# Mutating a nanobody against a 4-oxalocrotonate tautomerase-like protein

The target is a 4-oxalocrotonate tautomerase-like domain-containing protein from Pseudomonadota.

Target sequence: MPIIRITVPEGTELSKKDIIRTEIKSAVLRTLAPKETKYDYVSVSEAHGVIGDGLPVVDVDLRPGREAERKKALVDAIARILFDALNVDSKDIYVLFRENVAENHYTGGSPLPEWKPASHLDSSDQ

Starting nanobody, numbered sequentially along the chain: QVQLQESGGGLVQPGGSLRLSCAASGSSSTFNGMGWYRQDPGKGRELVALILRLGTTLYAGSVKGRFTISRDNAKNTVYLEMSSLKPEDTAVYYCNADRLNPRDEIEEFWGQGTQVTVSS

Backbone model:
């Protein structure tokens, strides 16, 4: 389960924060291909004061194994979502991926399995 | 009881064009993401294109520049304009949509699929 934390400027309208949250959920679903999709770990928070030398900061915590194309696709989606919602330039957006081994992720008291892309099977159920 | 219904698939020669449509029924609310996946024989489904409520689009690298996704939020309908079609584009194309239920949980919906065949 990827954890996505979006830090936006102080005073960002609630409606814009909600749109950012929901749009990034849809992008994560289709780029990072989480195995469990019912629950989300996408959150938007405001920073007090100045956010580094840029505007929105996005932290992504996940298991290893996602291909570079998946990560690039999510970065592109985030940049477009934040431009549309906040009018921020993509050059001012910082996205950090932090990979941690599967055994360091726990849910329900148990570690997560390794993340792997979908198997090569003729299956309509997922 | 949301239903997604695809149309516009078929047989076309290489270099040809098709327009896929997917209309959603049974929902009074607008979907957040709408898009298209495709499935080659013996492979898993892959994302082709996504369009978000505000108009943000994503494309698979293999279709970028040849396919255009669009949506009509009032009609809960998503479209895929496919041009410069190649034999490698042959697949079953599935419409997909998502939204949050009242408990803030992701709901995903899928169409039945429409066959696109590109061959001489």
């Amino acid at each position: 389960m990827p954890i996505i934390r979006i830090t936006v400027p102080e005073g960002t309208e609630l409606s814009k924060k909600d749109i950012i949250r929901t749009e990034i959920k849809s992008a994560v679903l289709r780029t990072l291909a989480p195995k469990e999709t019912k629950y989300d770990y996408v959150s938007v928070s405001e920073a007090h004061g100045v956010i580094g030398d840029g505007l929105p900061v996005v932290d992504v915590d996940l298991r290893p194994g996602r291909e570079a194309e998946r990560k690039k696709a999510l970065v592109d989606a985030i940049a477009r979502i934040l431009f549309d919602a906040l009018n921020v330039d993509s050059k001012d957006i910082y996205v950090l991926f932090r990979e941690n081994v599967a055994e360091n992720h726990y849910t329900g008291g148990s570690p997560l399995p390794e993340w792997k892309p979908a198997s090569h099977l003729d299956s309509s159920d997922q | 009881q949301v239903q997604l219904q695809e149309s516009g698939g078929g047989l076309v020669q290489p270099g040809g064009s098709l327009r896929l449509s997917c209309a959603a029924s049974g929902s009074s609310s607008t979907f957040n993401g709408m898009g298209w996946y495709r499935q080659d024989p013996g492979k898993g489904r892959e994302l082709v294109a996504l369009i978000l409520r505000l108009g943000t689009t994503l494309y698979a690298g293999s279709v970028k520049g040849r396919f255009t996704i669009s949506r009509d939020n009032a009609k809960n309908t998503v479209y895929l304009e496919m041009s410069s079609l190649k034999p490698e584009d042959t697949a079953v194309y599935y419409c997909n949509a998502d939204r949050l239920n009242p408990r803030d949980e992701i709901e995903e919906f899928w169409g039945q699929g429409t066959q696109v065949t590109v061959s001489s």

Every structure and outcome here is a computed prediction, and none comes from a lab measurement.

## L50S and T57N

With L50S and T57N, the design is predicted to roughly match the starting nanobody as a binder. In CDR2, L50 rests against target R30, and serine keeps that contact while adding a hydrogen bond. Binder position 57 loses its backbone hydrogen bond to target R80. Elsewhere, binder G33 replaces N32 in bonding to target S26, and some packing on target T22 and I81 disappears. Gains and losses plausibly cancel, and the starting sequence remains the incumbent.

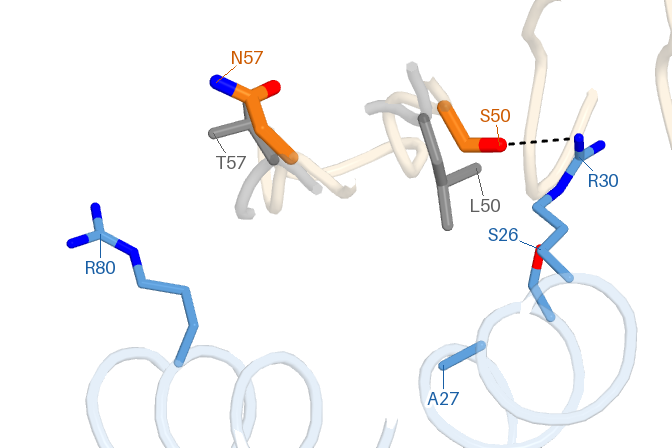
L50S and T57N beside target S26, A27, R30 and R80, with old side chains in gray, new ones in orange and target residues in blue. These views use one predicted model apiece and draw its polar contacts as dashes; the discussion ignores those that don't recur across predictions.

## N32K and I106L

Modeling suggests that the binder gains affinity with N32K and I106L. In CDR1, N32 hydrogen bonds to target S26 and the T22 backbone, whereas lysine lies along target E23 and S26 and forms a salt bridge with E23. In CDR3, position 106 moves from target T37 to L29.

The pose shifts too: binder R53 pairs with target E23, and binder L52 leaves target E23 and I81 for A27 and R30. Positive charge around E23 is an appealing explanation, though the two mutations cannot be separated. Both carry forward.

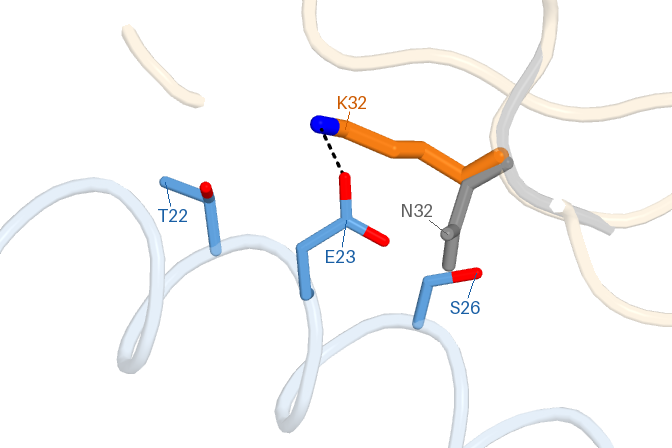
N32K near target T22, E23 and S26, with the old binder laid onto the new pose.

## G55I and L58V

After G55I and L58V, predicted binding drops far below the incumbent's. In CDR2, G55 only grazes target R80, while L58 sits against target E69, R70 and A73. The variant has no reliable placement, so its contacts are unknown. Isoleucine may crowd the loop, or valine may be too short to reach that helix. Neither is kept.

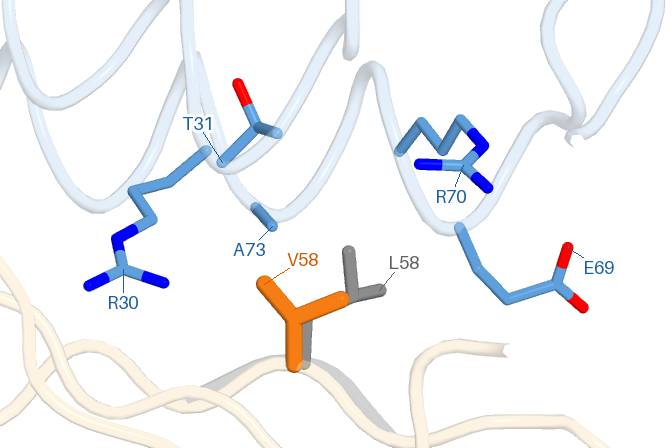
L58V near target R30, T31, E69, R70 and A73, with the variant laid onto the earlier pose.

## F31P and G33A

For F31P and G33A, the computed call is binding essentially unchanged from the incumbent. CDR1 position 31 makes no lasting target contact as either residue. Binder G33 brushes target S26 and R30, and alanine settles against R30 without evident benefit. The incumbent stays.

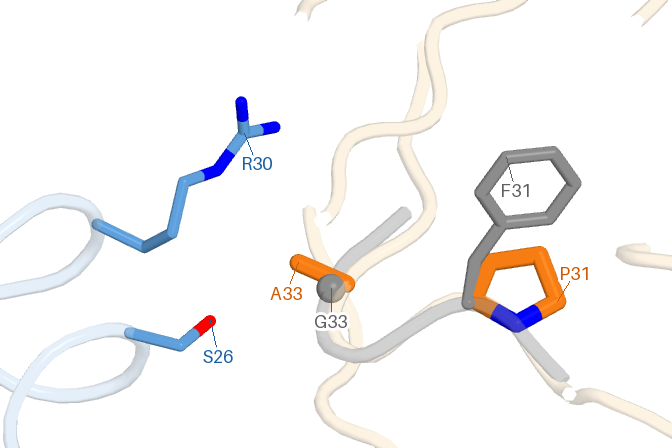
G33A and F31P with target S26 and R30.

## T56Q and N96D

Predicted binding strength for the T56Q and N96D design is much lower than for the incumbent. In CDR2, T56 fits against target A73, D76 and A77, hydrogen bonding to D76 and the A77 backbone. Glutamine loses both bonds and the A73 contact, and binder L54 comes off target D84.

In CDR3, D96 turns a hydrogen bond with target R30 into a salt bridge. That may be too little to offset the lost threonine fit, or the charge may carry its own cost. Both mutations are dropped.

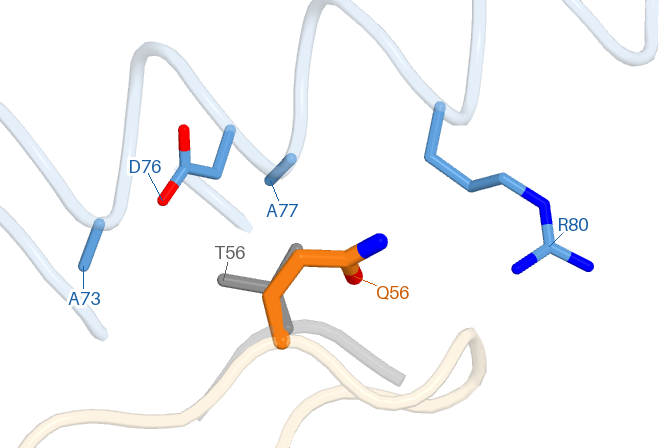
T56Q with target A73, D76, A77 and R80.

## N96L and R99V

With N96L and R99V in CDR3, the design is expected to outperform the incumbent. Leucine gives up the hydrogen bond from N96 to target R30 and only skims that residue. Position 99 has no consistent target contact before or after, and binder L58 loses target A73. These contacts do not explain the gain, which might arise within the nanobody itself. Both mutations join the incumbent.

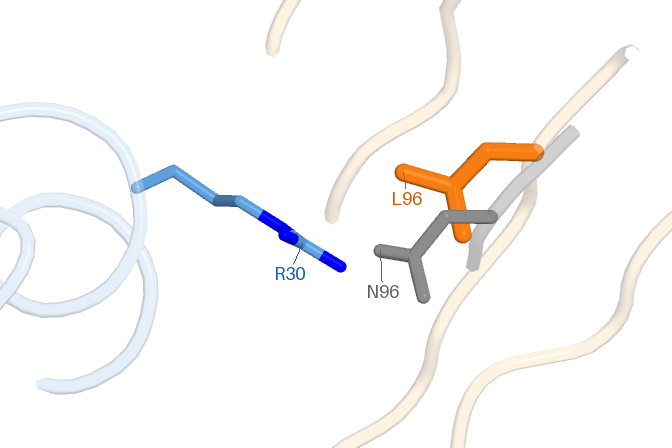
N96L with target R30.

## L52V and G55S

Modeling suggests a large loss of affinity with L52V and G55S. In the incumbent's CDR2, L52 nestles against target A27 and R30, and G55 lies at the edge of target R80. No dependable pose emerges for the variant. A shorter side chain at 52 could leave a gap, or the loop could need glycine's backbone freedom at 55. The pair is discarded.

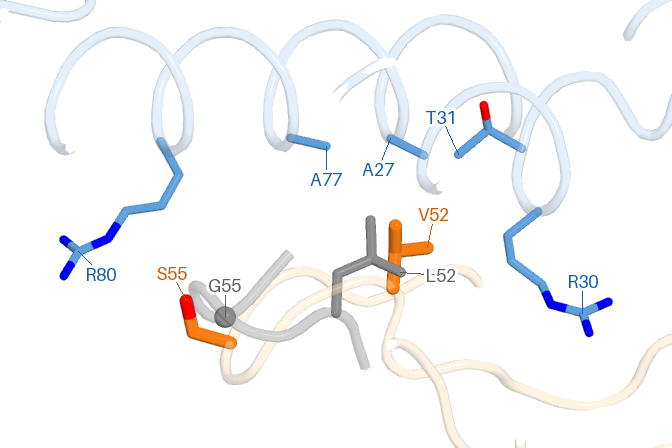
L52V and G55S with target A27, R30, T31, A77 and R80.

## T56N and D104Y

Computed binding falls sharply after T56N and D104Y. Binder N56 bonds to the target D76 backbone and touches A77 and R80, giving up threonine's contact with A73 and its bond to the A77 backbone. In CDR3, Y104 keeps a backbone hydrogen bond to target K25 but trades the salt bridge with target R21 for packing on T22.

Neither mutation is kept. This design and the T56Q design both disturb the same snug fit, which hints that a small, branched side chain suits this alanine-bearing helix face.

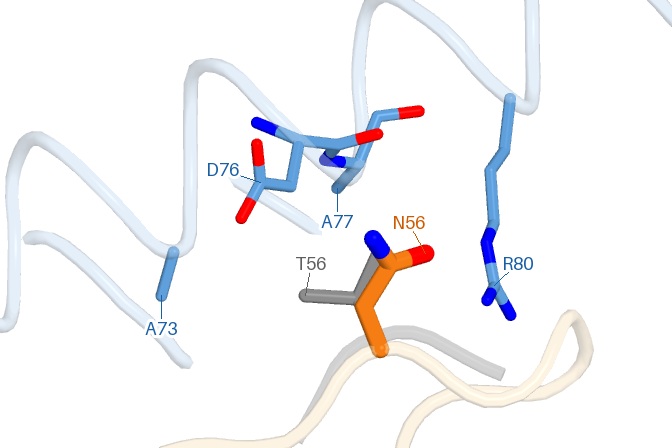
T56N with target A73, D76, A77 and R80.

## L100V and E108D

For L100V and E108D, the prediction is weaker binding than the incumbent's. Both shorten CDR3 side chains. L100 touches target T22 and K25, but valine reaches only T22, while D108 preserves the salt bridge to target R30. Lost reach may be the cost, even though binder L58, L96 and D98 pick up contacts with target A73, R30 and S26, respectively. The incumbent stands.

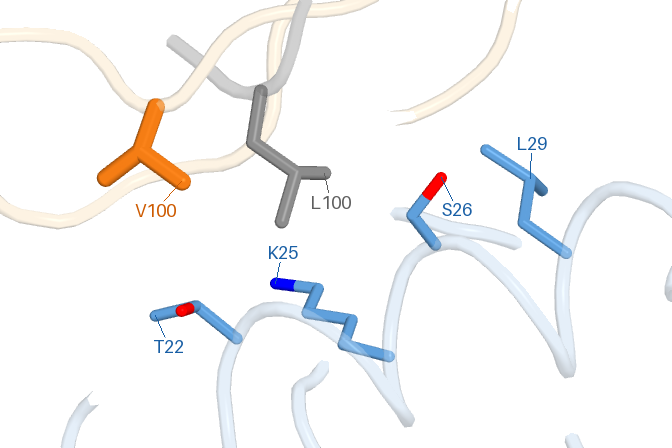
L100V with target T22, K25, S26 and L29.

## L52Y and L54F

The L52Y and L54F design has far lower modeled binding strength than the incumbent. These CDR2 leucines engage both helical stretches: L52 meets target A27 and R30, while L54 lies against target R80, I81 and D84 and hydrogen bonds to R80 through its backbone. The variant cannot be placed with confidence. Aromatic rings may be too bulky here, and both leucines stay.

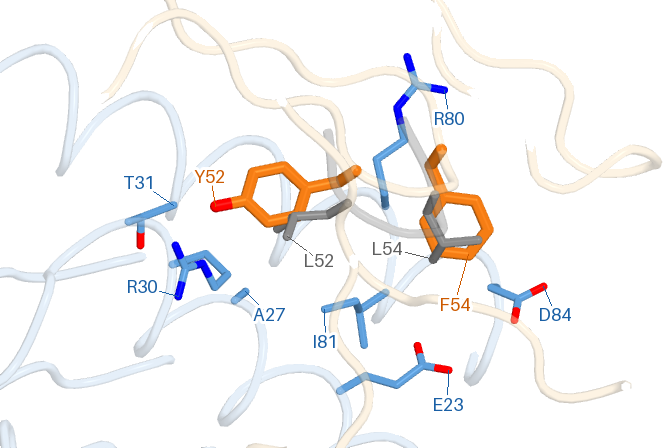
L52Y and L54F with target E23, A27, R30, T31, R80, I81 and D84.

## L52F and D98L

If L52F and D98L go in, the incumbent is predicted to remain the better binder by a wide margin. Both positions engage target R30, L52 by packing and CDR3's D98 by a salt bridge. There is no trustworthy new pose to inspect, but leucine cannot supply that charge pair, and phenylalanine may fit poorly beside target A27. Neither carries forward.

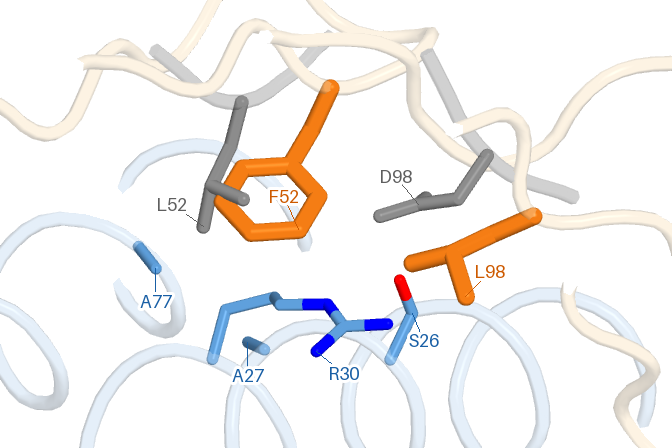
L52F and D98L with target S26, A27, R30 and A77.

## F31P and D104G

Modeling suggests that affinity rises with F31P and D104G. Binder position 31 still has no stable target contact. G104 gives up aspartate's salt bridge to target R21 and the backbone bond to K25, only brushing R21 and T22. The pose shifts, so that binder G33 bonds through its backbone to target S26 and binder L58 gains target R70 and A73. Meanwhile, binder L100 and L106 lose target K25 and L29, respectively.

Releasing this part of CDR3 may let the other loops seat better. F31P made little difference alongside G33A, which points toward D104G without isolating it. Both enter the incumbent.

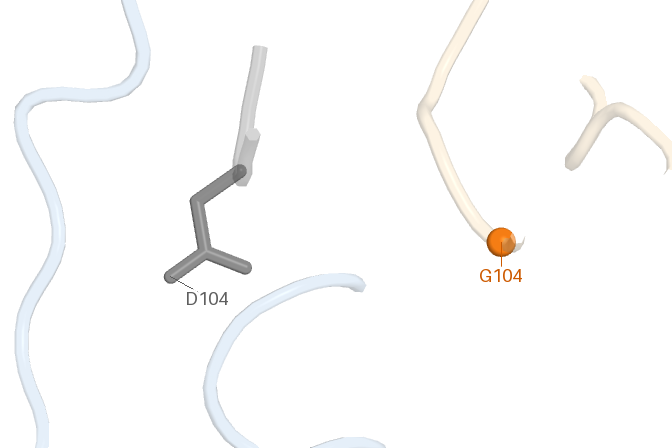
D104G with the old binder laid onto the new pose and no target residue near enough to draw.

## L54K and E108Y

Predicted binding moves steeply downward after L54K and E108Y, and the variant finds no convincing pose. Lysine puts a positive charge where binder L54 contacts target R80, I81 and D84, while tyrosine removes the salt bridge from binder E108 to target R30. Either could be costly, and both are rejected.

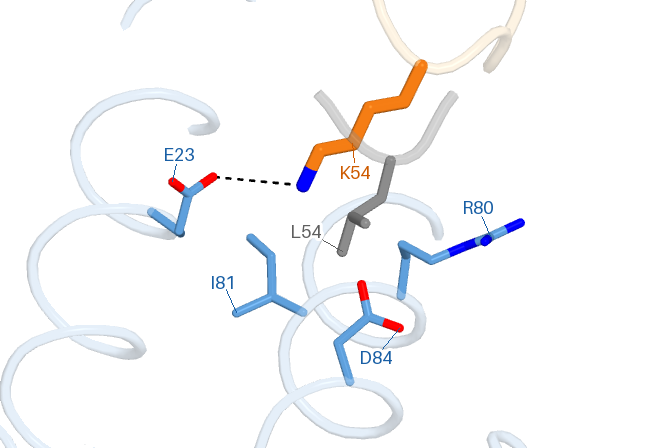
L54K with target E23, R80, I81 and D84.

## K32G and L96N

For K32G and L96N, the computed call is greatly weakened binding. Glycine loses the salt bridge and packing of binder K32 on target E23, and hardly reaches S26. Binder N96 hydrogen bonds to target R30, where leucine packs in the incumbent. Binder G33 and D98 also gain R30 contacts, although D98 stops packing on target S26. Extra R30 contacts apparently cannot replace what is lost, and the incumbent holds.

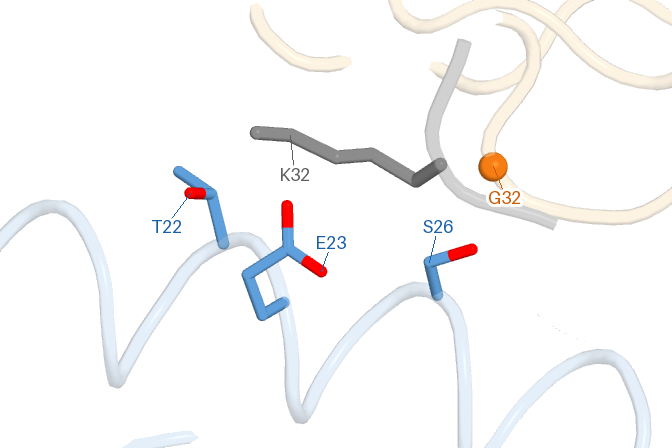
K32G with target T22, E23 and S26.

## T57A and L96F

Expected binding strength for the T57A and L96F design is lower than for the incumbent. Locally little changes: binder position 57 still grazes target A73, and F96 rests on target R30 as leucine does. However, the pose shifts, binder L58 exchanges target R70 and A73 for L121, and binder D98 loses its hydrogen bond to target S26. The larger ring may push the binder out of position. Neither mutation is retained.

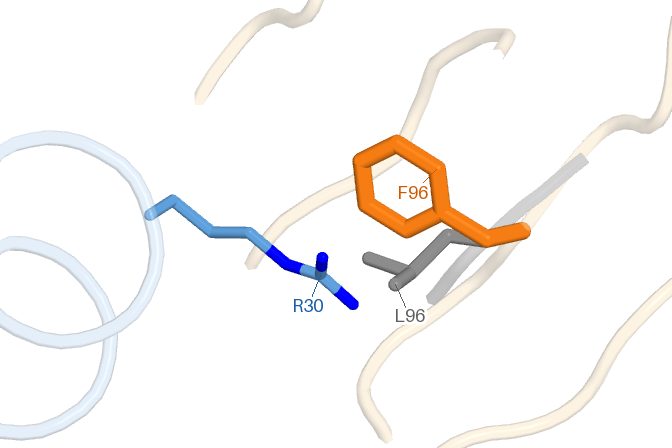
L96F with target R30.

## L52Q and L54D

With L52Q and L54D, the design is predicted to fall far short of the incumbent, and its placement is uncertain. Polar side chains replace the leucines that cover target A27 and R30 at position 52, and R80, I81 and D84 at position 54. Burying polar groups is likely costly, and aspartate could also repel target D84. The leucines remain.

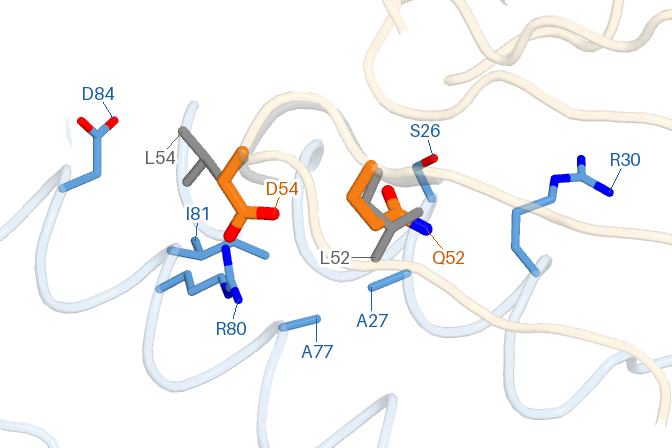
L52Q and L54D near target S26, A27, R30, A77, R80, I81 and D84, with the variant laid onto the earlier pose.

## L54F and L96N

Modeling suggests that the binder loses a great deal of affinity with L54F and L96N. F54 keeps leucine's contacts and adds target E23, but neighboring binder R53 loses its salt bridge to target D84. Binder N96 again swaps packing on target R30 for a hydrogen bond, and binder D98 again stops packing on target S26. That repeat casts suspicion on L96N, though the ring could also contribute. Both are dropped.

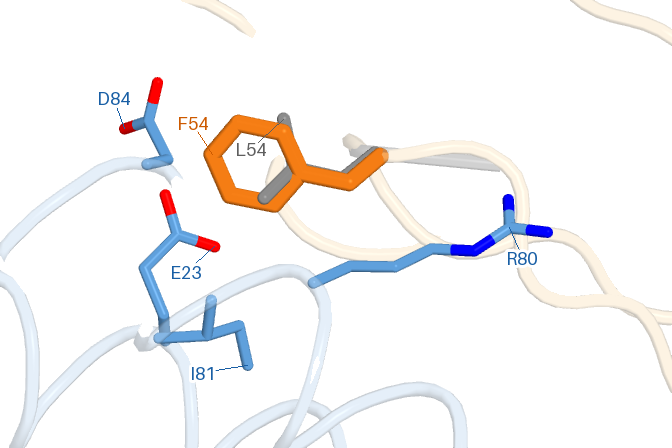
L54F with target E23, R80, I81 and D84.

## T57F and G104S

After T57F and G104S, predicted binding stays about level with the incumbent's. Even as phenylalanine, binder position 57 scarcely meets target A73. S104 adds a hydrogen bond to target D18 and a backbone bond to R21, and binder K64 pairs with target E69. These polar contacts may gain little over contact with water. The incumbent is unchanged.

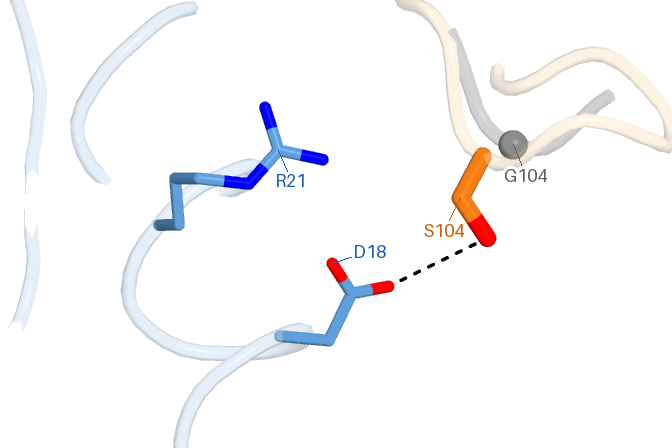
G104S with target D18 and R21.

## The final design: F31P, N32K, N96L, R99V, D104G and I106L

The best design overall is the one completed by F31P and D104G. It is predicted to bind far better than the starting nanobody, with a confidently modeled interface.

Final sequence: QVQLQESGGGLVQPGGSLRLSCAASGSSSTPKGMGWYRQDPGKGRELVALILRLGTTLYAGSVKGRFTISRDNAKNTVYLEMSSLKPEDTAVYYCLADVLNPRGELEEFWGQGTQVTVSS

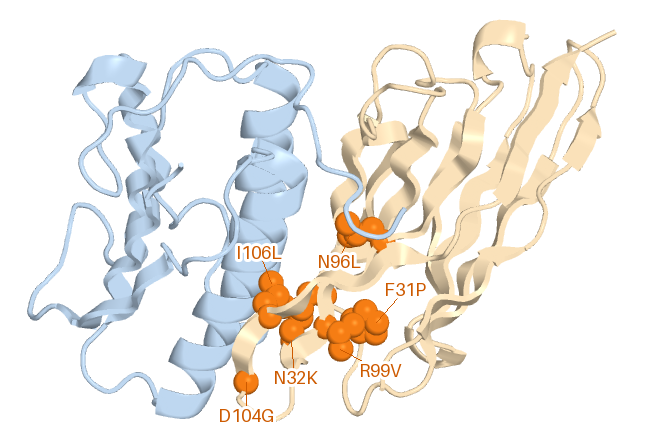
The whole final complex, with the target in pale blue, the binder in pale orange and side chains that differ from the start as orange spheres.

## What this target wants from a binder

The predictions favor a binder that spans two helical stretches of the target, T22 to R30 and E69 to D84. Because the mutations come in pairs, preferences at single positions are inferences.

Target R30 is central, and arginine offers both a nonpolar stem and a charged tip. The favored binder packs L50, L52 and L96 against it and meets its charge with D98 and E108. Target E23 takes the positive side chains K32 and R53, with R53 also reaching target D84. Binder G33 and D98 hydrogen bond to target S26, while binder L100 and L106 cover target T22, K25 and S26.

On the other stretch, the predictions favor leucine at binder positions 54 and 58, glycine at 55, and a compact, hydrogen-bonding threonine at 56. Position 104 does well with glycine or serine, and serine at 50 and several residues at 57 appear tolerable.

The changes to avoid are resizing L52, making L52 or L54 aromatic or polar, replacing G55 or T56, and removing the charges at 32, 98 or 108. Leucine is also favored over asparagine or phenylalanine at 96. An added hydrogen bond or salt bridge does not guarantee better predicted binding, so judge each one by what happens to the rest of the interface.